Mutational analysis of a minibinder against an actinomycete methyltransferase

The starting design is a 69-residue minibinder that rests two helices against a largely helical surface of its target, a methyltransferase family protein from Actinomycetes. All structures and binding outcomes described here are computed, and none has been measured.

Target sequence: MQHRAAPGFQAAWEVADRIPGWLTEAQARLLWETAEEVPDGGLLLEIGSHQGRSTVVLGALARERDARVVAVDPFVDGRLFGGRPTREKFERHLAEAGLTPTVELLADYSTRARPSWSRPLDHLYIDGKHDYWTLSDDLRWTRHLRDRGPVLVHDCFSSIGVTLGILVHVLFSGRLRYERRAGSLALFRVGRPSLRDRARILGELPWWIRNVAVKVLLRLRLRPVARVLFGHRGPYDPY

Starting binder sequence: GPPPDTPEDRLQRAFRRLARRFVVRALDVLIAETERALRNTDDPEDREDLEEFLALLRSIRRDMAEYYD

Predicted complex (target, then binder):
Amino acid sequence: MQHRAAPGFQAAWEVADRIPGWLTEAQARLLWETAEEVPDGGLLLEIGSHQGRSTVVLGALARERDARVVAVDPFVDGRLFGGRPTREKFERHLAEAGLTPTVELLADYSTRARPSWSRPLDHLYIDGKHDYWTLSDDLRWTRHLRDRGPVLVHDCFSSIGVTLGILVHVLFSGRLRYERRAGSLALFRVGRPSLRDRARILGELPWWIRNVAVKVLLRLRLRPVARVLFGHRGPYDPY
Amino acid sequence: GPPPDTPEDRLQRAFRRLARRFVVRALDVLIAETERALRNTDDPEDREDLEEFLALLRSIRRDMAEYYD
């Protein structure tokens, strides 16, 4: 039996694009390009799978490498979506893409799964809960990556919690290098950052600090600061 | 592996130490202001928001204290 030609990024994106979610083509390409670095038989881990849009991109590349993707998602029952219906859609999308054998589902919280994890990782994609504490814990998964191993973090630009986590755990540590981003998807690598690497993250810093400071100030000062600064309209009234 | 103490390594470590001290001092100010706001706030909803923010600030401060030189 002849080995099939590996599908290109466009074939994987065509499948993924039909799955509901926020991942853009540029972000999918960044995931694909970093997944191309995974060795044959390697292991990719994804935190936050939702309906499988990013999972299909990673899985299509992993299948070419005889590698595996571990998808970590608790599929928590929600008011509108989530829980069993979302898990069933995820599983259906994988089956339709021929990726069921390639993807291992770990139906649990990333924070619960991490302490007992021992398998080496070759690629890490973080798109879980967007609070400071969860992101801080999810970054500890990087201890399982080798030097220069890629870590991709979603919503770095648009989430206060994720942005604060990156500022604390990447800017002030010597363990992750910022490389580049596609929109809100940021690529880091395990290793000691050079001065150029820190300059790159510093170049993002005024925008990140502004967005973080604005959101923090508004939350802290929602009512008392507004009273002092804007003439004391009293408690918030809906308009 | 490369020697851990190149001139670039020493410069980066010194900058991180200085920046960390500055950030921790700013966090101490914000923590103190948030504690003050809690003492002066009776509304239960506002108190919950301030307590969550205080917990966030304290977590960040603790994490900053744990990072490498």
């Amino acid at each position: 039996m002849q080995h099939r030609a590996a599908p290109g990024f466009q074939a994987a994106w065509e499948v993924a694009d039909r799955i509901p979610g926020w991942l853009t083509e540029a972000q999918a390409r960044l995931l694909w390009e970093t997944a191309e670095e995974v060795p044959d038989g390697g292991l990719l881990l994804e935190i936050g799978s939702h309906q499988g849009r990013s999972t299909v991109v990673l899985g299509a590349l992993a299948r070419e490498r005889d590698a595996r993707v571990v998808a970590v998602d608790p599929f928590v029952d929600g008011r509108l979506f989530g829980g069993r219906p979302t898990r069933e859609k995820f599983e259906r999308h994988l089956a339709e893409a021929g990726l069921t054998p390639t993807v291992e589902l770990l139906a649990d919280y990333s924070t619960r799964a991490r302490p007992s994890w021992s398998r080496p990782l070759d690629h890490l994609y973080i798109d879980g809960k967007h609070d400071y504490w969860t992101l801080s814990d999810d970054l500890r998964w990087t201890r399982h990556l080798r030097d220069r191993g890629p870590v991709l973090v979603h919503d770095c630009f648009s989430s206060i919690g994720v942005t604060l986590g990156i500022l604390v755990h990447v800017l002030f540590s010597g363990r992750l290098r910022y490389e580049r981003r596609a929109g809100s998807l940021a690529l880091f690598r395990v290793g000691r950052p050079s001065l150029r690497d820190r300059a790159r993250i510093l170049g993002e810093l005024p925008w990140w600090i502004r967005n973080v400071a604005v959101k923090v100030l508004l939350r802290l000062r929602l009512r008392p600061v507004a009273r002092v600064l804007f003439g004391h309209r009293g408690p918030y009234d809906p308009y | 592996g490369p020697p851990p103490d190149t001139p670039e390594d020493r410069l980066q470590r010194a900058f991180r130490r200085l920046a960390r001290r500055f950030v921790v001092r700013a966090l101490d100010v914000l923590i103190a202001e948030t504690e003050r706001a809690l003492r002066n706030t009776d509304d239960p909803e506002d108190r919950e928001d301030l307590e969550e923010f205080l917990a966030l600030l304290r977590s960040i401060r603790r994490d900053m204290a744990e990072y490498y030189d």

On binder helix 1, E8 and Q12 meet target L195, Q12 and R16 lie against target R198, and R16 and A19 touch target F172. On helix 2, binder L56, S59, I60, D63, M64 and Y67 follow a strip formed by target Y132, W133, V168, H169, F172 and S173. Each step mutates the best design so far.

Step 1 changes D to K at position 43 and L to F at position 56, and predicted affinity decreases. Binder D43 is a loop residue with no consistent target contact, whereas L56 sits against target Y132 and W133. The variant cannot be placed reliably on the target. A phenyl ring may fit poorly beside these aromatic residues, but the charge reversal could also contribute. Neither mutation is kept.

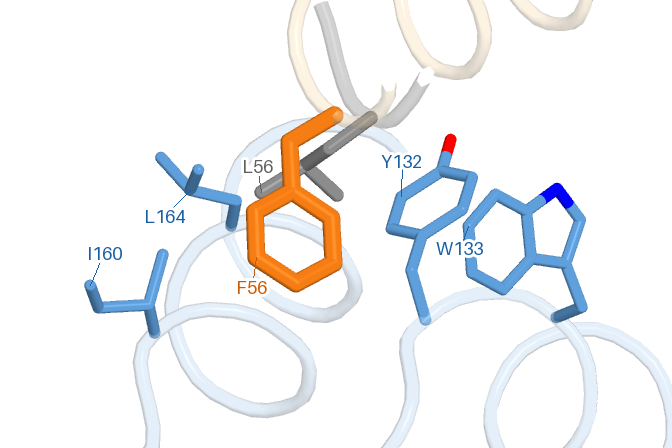
L to F at binder position 56, with the old side chain in gray, the new one in orange, and target Y132, W133, I160 and L164 in blue. These views use one predicted model apiece and draw its polar contacts as dashes; the text follows the consensus of the predictions, so the two can differ.

Step 2 combines A to L at position 19 with M to L at position 64, and the variant outperforms the starting design in silico. Both positions keep their partners, target F172 for position 19 and target V168 and F172 for position 64. The leucines may fit this hydrophobic patch more closely from their respective helices, although their contributions cannot be separated. Both are carried forward.

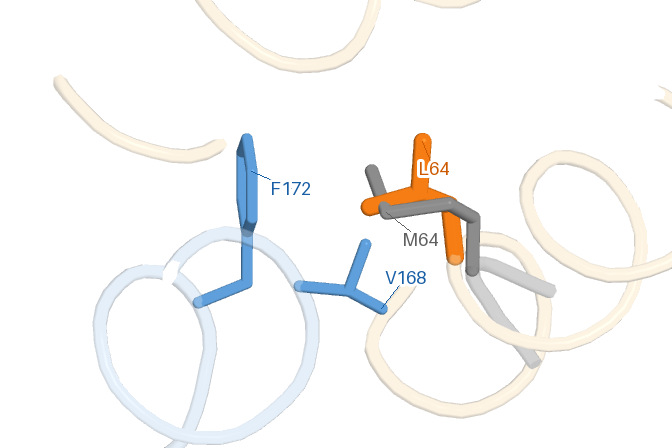
M to L at position 64, beside target V168 and F172.

In step 3, Q to D at position 12 makes predicted binding much stronger. The glutamine hydrogen bonds to target R198 and the backbone of target P193. The aspartate instead forms a salt bridge with R198 while still touching target L195, and this charge pairing probably explains the gain. Elsewhere, binder L19 reaches target L171, while binder E8 loses its hydrogen bond to the L195 backbone and binder R16 leaves target F172. The mutation is retained.

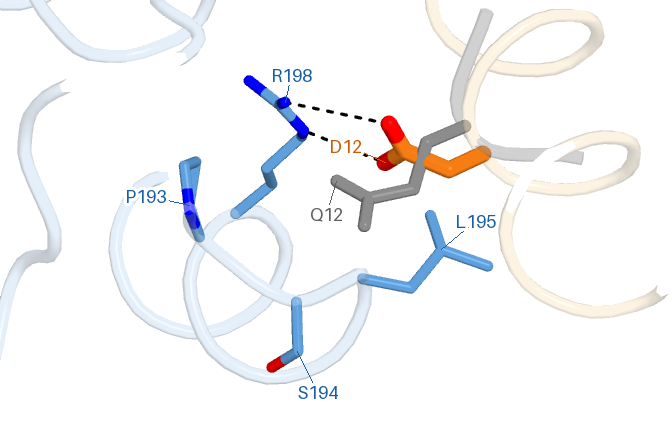
Q to D at position 12, with target P193, S194, L195 and R198.

Step 4 changes I to M at position 60, leaving predicted affinity about the same. The flexible methionine occupies the same hydrophobic site as isoleucine, against target Y132, L164 and V168. Binder S59 gains contact with Y132 without evident benefit, and the mutation is not adopted.

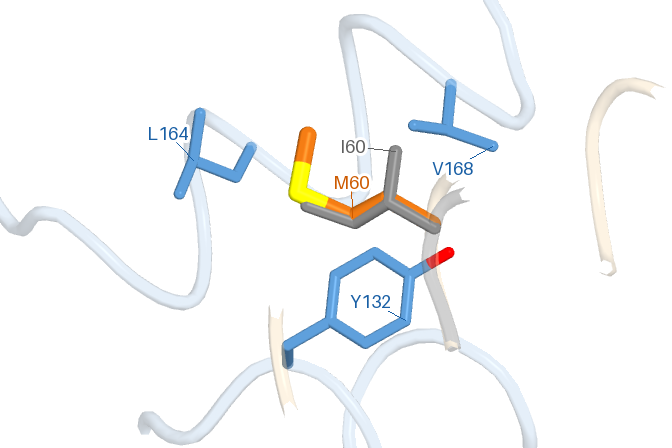
I to M at position 60, among target Y132, L164 and V168.

Step 5 pairs P to G at position 4 with I to M at position 60, and predicted binding is essentially unchanged. The methionine reproduces the contacts of step 4. Binder P4 lies in a loop without a stable partner, and glycine there only grazes target R192, so it appears to add little. The step 3 design remains the best so far.

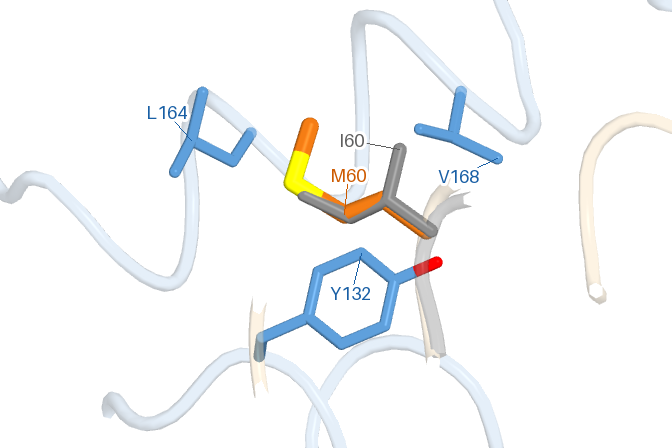
The step 5 mutation of I to M at position 60, with target Y132, L164 and V168.

In step 6, A to F at position 55 gives a comparable predicted binder. Alanine scarcely reaches target W133, whereas phenylalanine lies against it. This added aromatic contact is apparently insufficient by itself, and the variant is set aside.

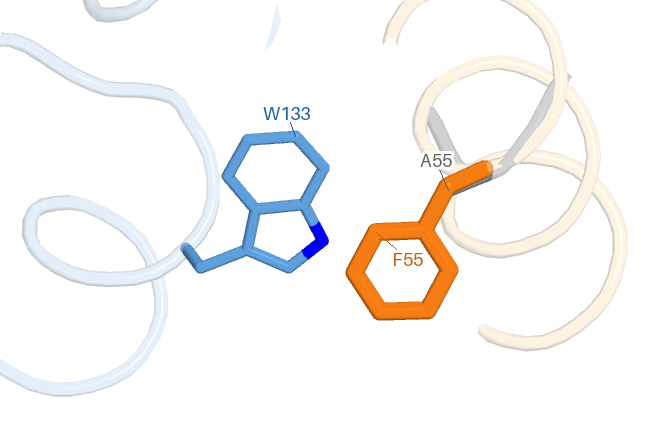
A to F at position 55, next to target W133.

Step 7, E to Q at position 52, is expected to have little effect on affinity. Both side chains make only glancing contact with target W133, which suggests that the negative charge matters little at this edge of the interface. The binder keeps E52.

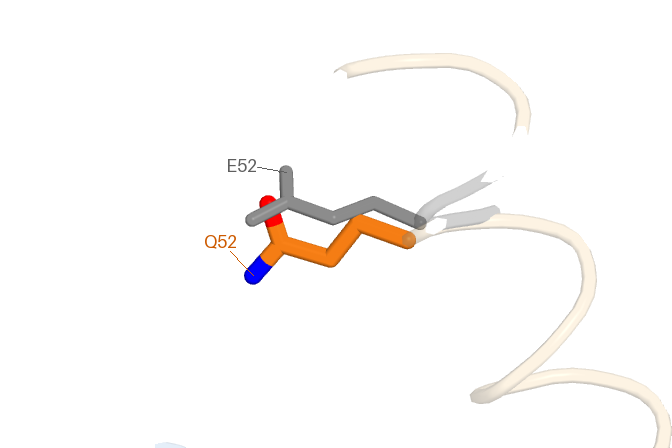
E to Q at position 52, with no target residue near enough to be drawn.

Step 8 introduces F to L at position 53, A to F at position 55 and I to M at position 60, and predicted affinity increases. Binder F55 rests on target W133, and M60 on target Y132, L164 and V168. Binder S59 gains contact with Y132, while binder Y67 loses contact with V168. Position 53 has no persistent target partner before or after.

The contacts do not explain the gain, since F55 and M60 are each neutral alone. Binder L53 might adjust how the helices settle, or small effects might add up, but no variant distinguishes these possibilities. All three mutations enter the best design so far.

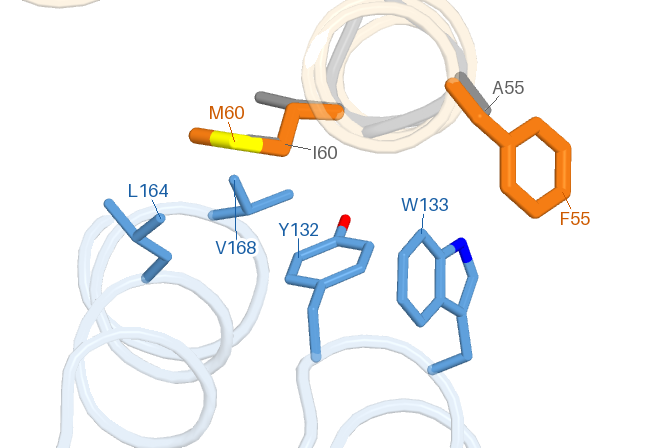
I to M at position 60 and A to F at position 55, with target Y132, W133, L164 and V168.

Step 9 changes L to Y at position 11 and D to E at position 12, producing a much poorer predicted binder. Binder L11 touches target L195, a contact that tyrosine does not maintain. Binder E12 preserves the salt bridge to target R198 and lies against it and L195. Binder R16 and V23 gain contact with target F172, while S59 leaves target Y132. Loss of the leucine contact or a shift imposed by the longer acid could be responsible, and both mutations are discarded.

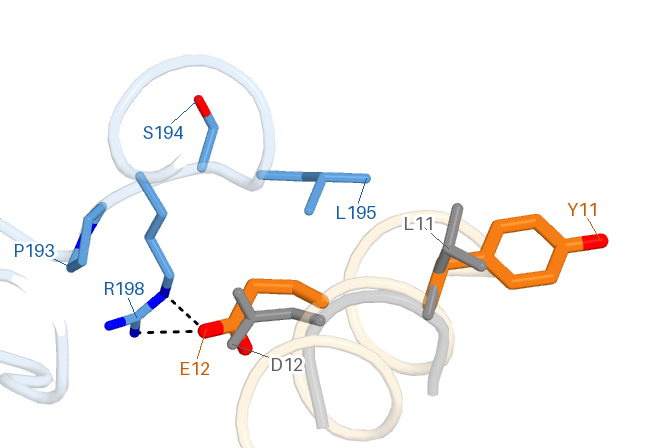
D to E at position 12 and L to Y at position 11, near target P193, S194, L195 and R198.

In step 10, F to V at position 15 and R to K at position 16 together make predicted binding far weaker. Binder F15 spans target L195, R198 and L202, but the smaller valine reaches only L195. Lysine, like arginine, holds a positive charge close to R198. Binder Y67 also trades contact with target S173 for a hydrogen bond to the target H169 backbone. Loss of the large ring is a plausible cause, though it is not isolated. Neither mutation is kept.

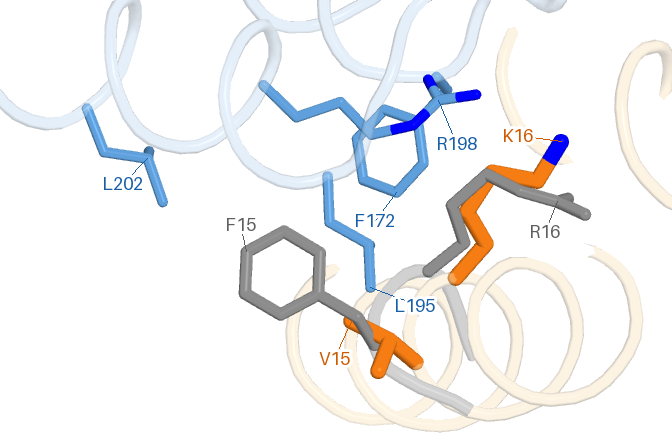
R to K at position 16 and F to V at position 15, with target F172, L195, R198 and L202.

Step 11 combines F to S at position 15, R to H at position 16 and L to K at position 56, and predicted affinity decreases sharply. No dependable binding arrangement emerges. Serine removes the ring that covers target L195, R198 and L202, histidine alters another neighbor of R198, and lysine brings charge to the site on target Y132 and W133. Hydrophobic packing probably suffers on both helices, and the variant is dropped.

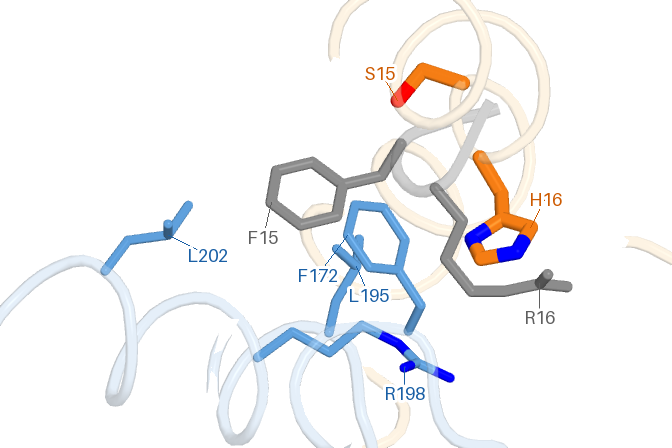
R to H at position 16 and F to S at position 15, overlaid on the earlier design's pose beside target F172, L195, R198 and L202.

Step 12, Y to K at position 67, is expected to reduce affinity. The tyrosine hydrogen bonds to target H169 and lies against H169, F172 and S173, whereas lysine merely brushes H169. Binder Y68 picks up contact with target V168 and a hydrogen bond to H169, and binder R16 reaches F172. These additions apparently cannot replace a ring that offers both packing and a hydroxyl group at position 67, so Y67 stays.

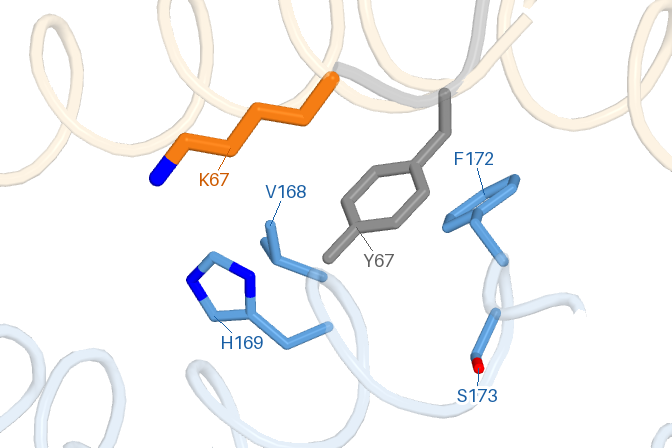
Y to K at position 67, with target V168, H169, F172 and S173.

With E to K at position 66, step 13 roughly matches the best design so far in silico. The glutamate only skims target R140 and H169, and lysine finds no lasting partner. This peripheral location probably explains why charge reversal is tolerated. The mutation is not taken forward.

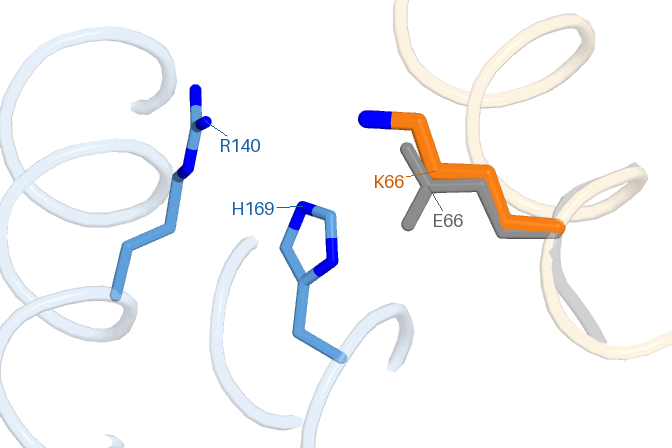
E to K at position 66, near target R140 and H169.

Step 14 changes R to E at position 16 and D to F at position 63, and the variant greatly underperforms in silico. Its placement on the target is uncertain. An acid at position 16 could in principle relieve repulsion with target R198, but phenylalanine cannot make the hydrogen bond from binder D63 to target Y132 and may crowd target H169. The separate effects are unknown, and both mutations are rejected.

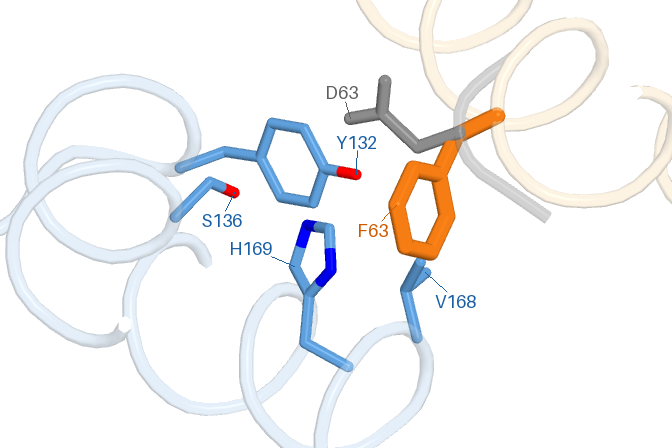
D to F at position 63, superimposed on the earlier design's pose with target Y132, S136, V168 and H169.

In step 15, R to K at position 20 and S to T at position 59 give weaker predicted binding. Position 20 touches target F172 with either side chain. Binder S59 nestles against target Y132 and W133 and hydrogen bonds to W133, while threonine loses that bond and most of the contact, perhaps because its extra methyl group fits poorly. Binder Y67 gains a hydrogen bond to the target H169 backbone, evidently without compensating. The pair is not retained.

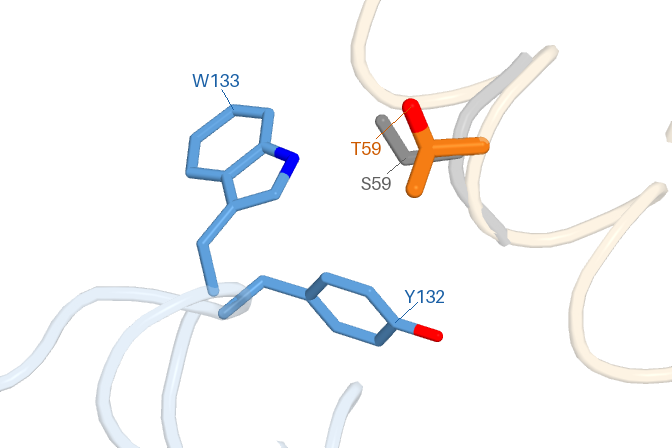
S to T at position 59, beside target Y132 and W133.

Step 16 introduces L to R at position 11, S to A at position 59 and D to L at position 63, with a large decrease in predicted affinity. The complex cannot be modelled with confidence. The mutations remove the groups that hydrogen bond to target W133 and Y132 and replace a hydrophobic partner of target L195 with a charged one. Any of these could contribute, and none is kept.

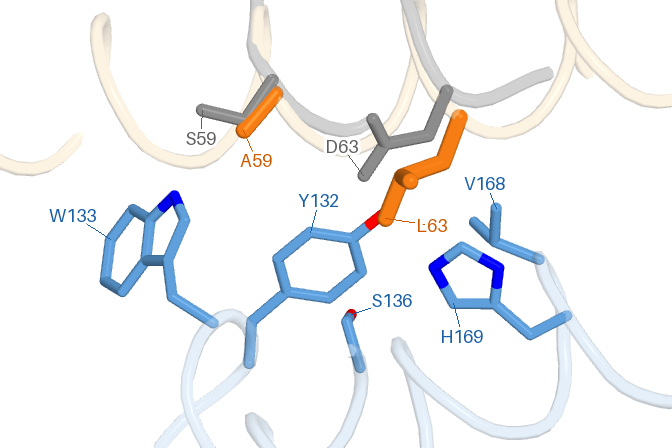
D to L at position 63 and S to A at position 59, placed on the earlier design's pose with target Y132, W133, S136, V168 and H169.

Step 17 pairs D to G at position 12 with L to N at position 56 and yields a far poorer predicted binder. Its binding geometry is unresolved. Glycine cannot form the salt bridge to target R198 and may loosen helix 1, while asparagine offers a polar amide where leucine lies against target Y132 and W133. The best design so far is unchanged.

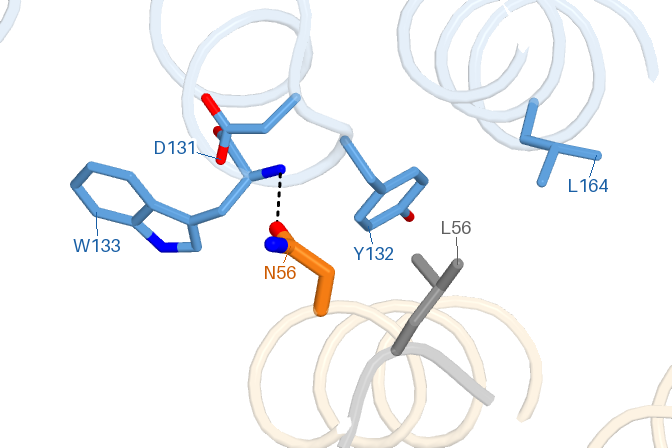
L to N at position 56, with target D131, Y132, W133 and L164.

Step 18 changes D to M at position 12, F to L at position 55 and S to R at position 59, and predicted binding is much weaker. No reliable placement is found. Methionine lacks the charge that pairs with target R198, leucine offers target W133 less surface, and arginine is probably too bulky for the serine site at target Y132 and W133. Their individual shares are unknown, and the variant is discarded.

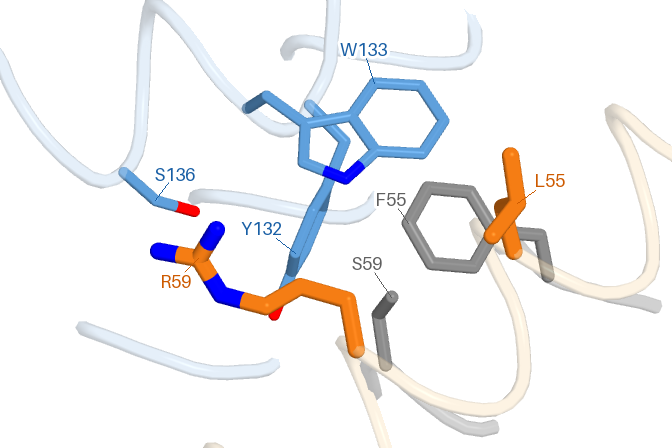
S to R at position 59 and F to L at position 55, with target Y132, W133 and S136.

The best design overall comes from step 8 and differs from the start by carrying D12, L19, L53, F55, M60 and L64. Its predicted binding is far stronger than that of the starting design, and its interface is modelled with confidence.

Final binder sequence: GPPPDTPEDRLDRAFRRLLRRFVVRALDVLIAETERALRNTDDPEDREDLEELLFLLRSMRRDLAEYYD

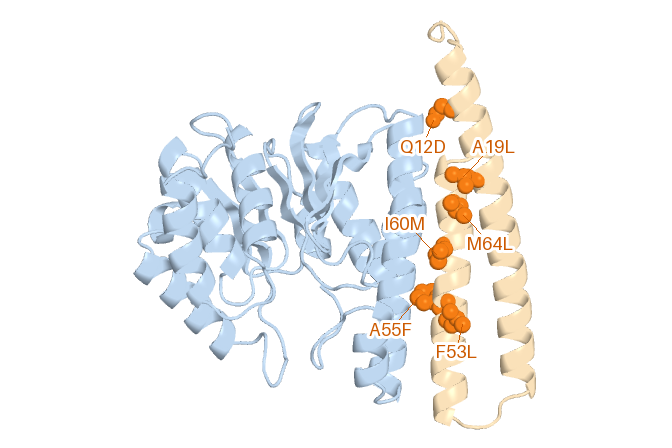
The final complex, with the target in pale blue, the binder in pale orange, and side chains that differ from the start as orange spheres.

On binder helix 1, the predictions favor a short acid at position 12 to pair with target R198, the clearest gain from a single mutation. Binder D9 forms another salt bridge, with target R192, although its importance is untested. The preferred designs also cover target L195 and L202 with a leucine at position 11 and a large aromatic residue at position 15. Leucines at positions 19 and 64, one from each helix, meet the hydrophobic patch of target V168, L171 and F172.

On helix 2, the predictions favor leucine at position 56 against target Y132 and W133, a small hydrogen-bonding serine at 59, an aspartate at 63 bonded to Y132, and a tyrosine at 67 bonded to target H169. Binder L53, F55 and M60 are favored as a set, while peripheral positions 52 and 66 tolerate the charge changes tried. The predictions argue against lysine at position 67 and, on the less direct evidence of combined mutations, against replacing L11, D12, S59 or D63, shrinking F15, or putting an aromatic, polar or charged side chain at position 56.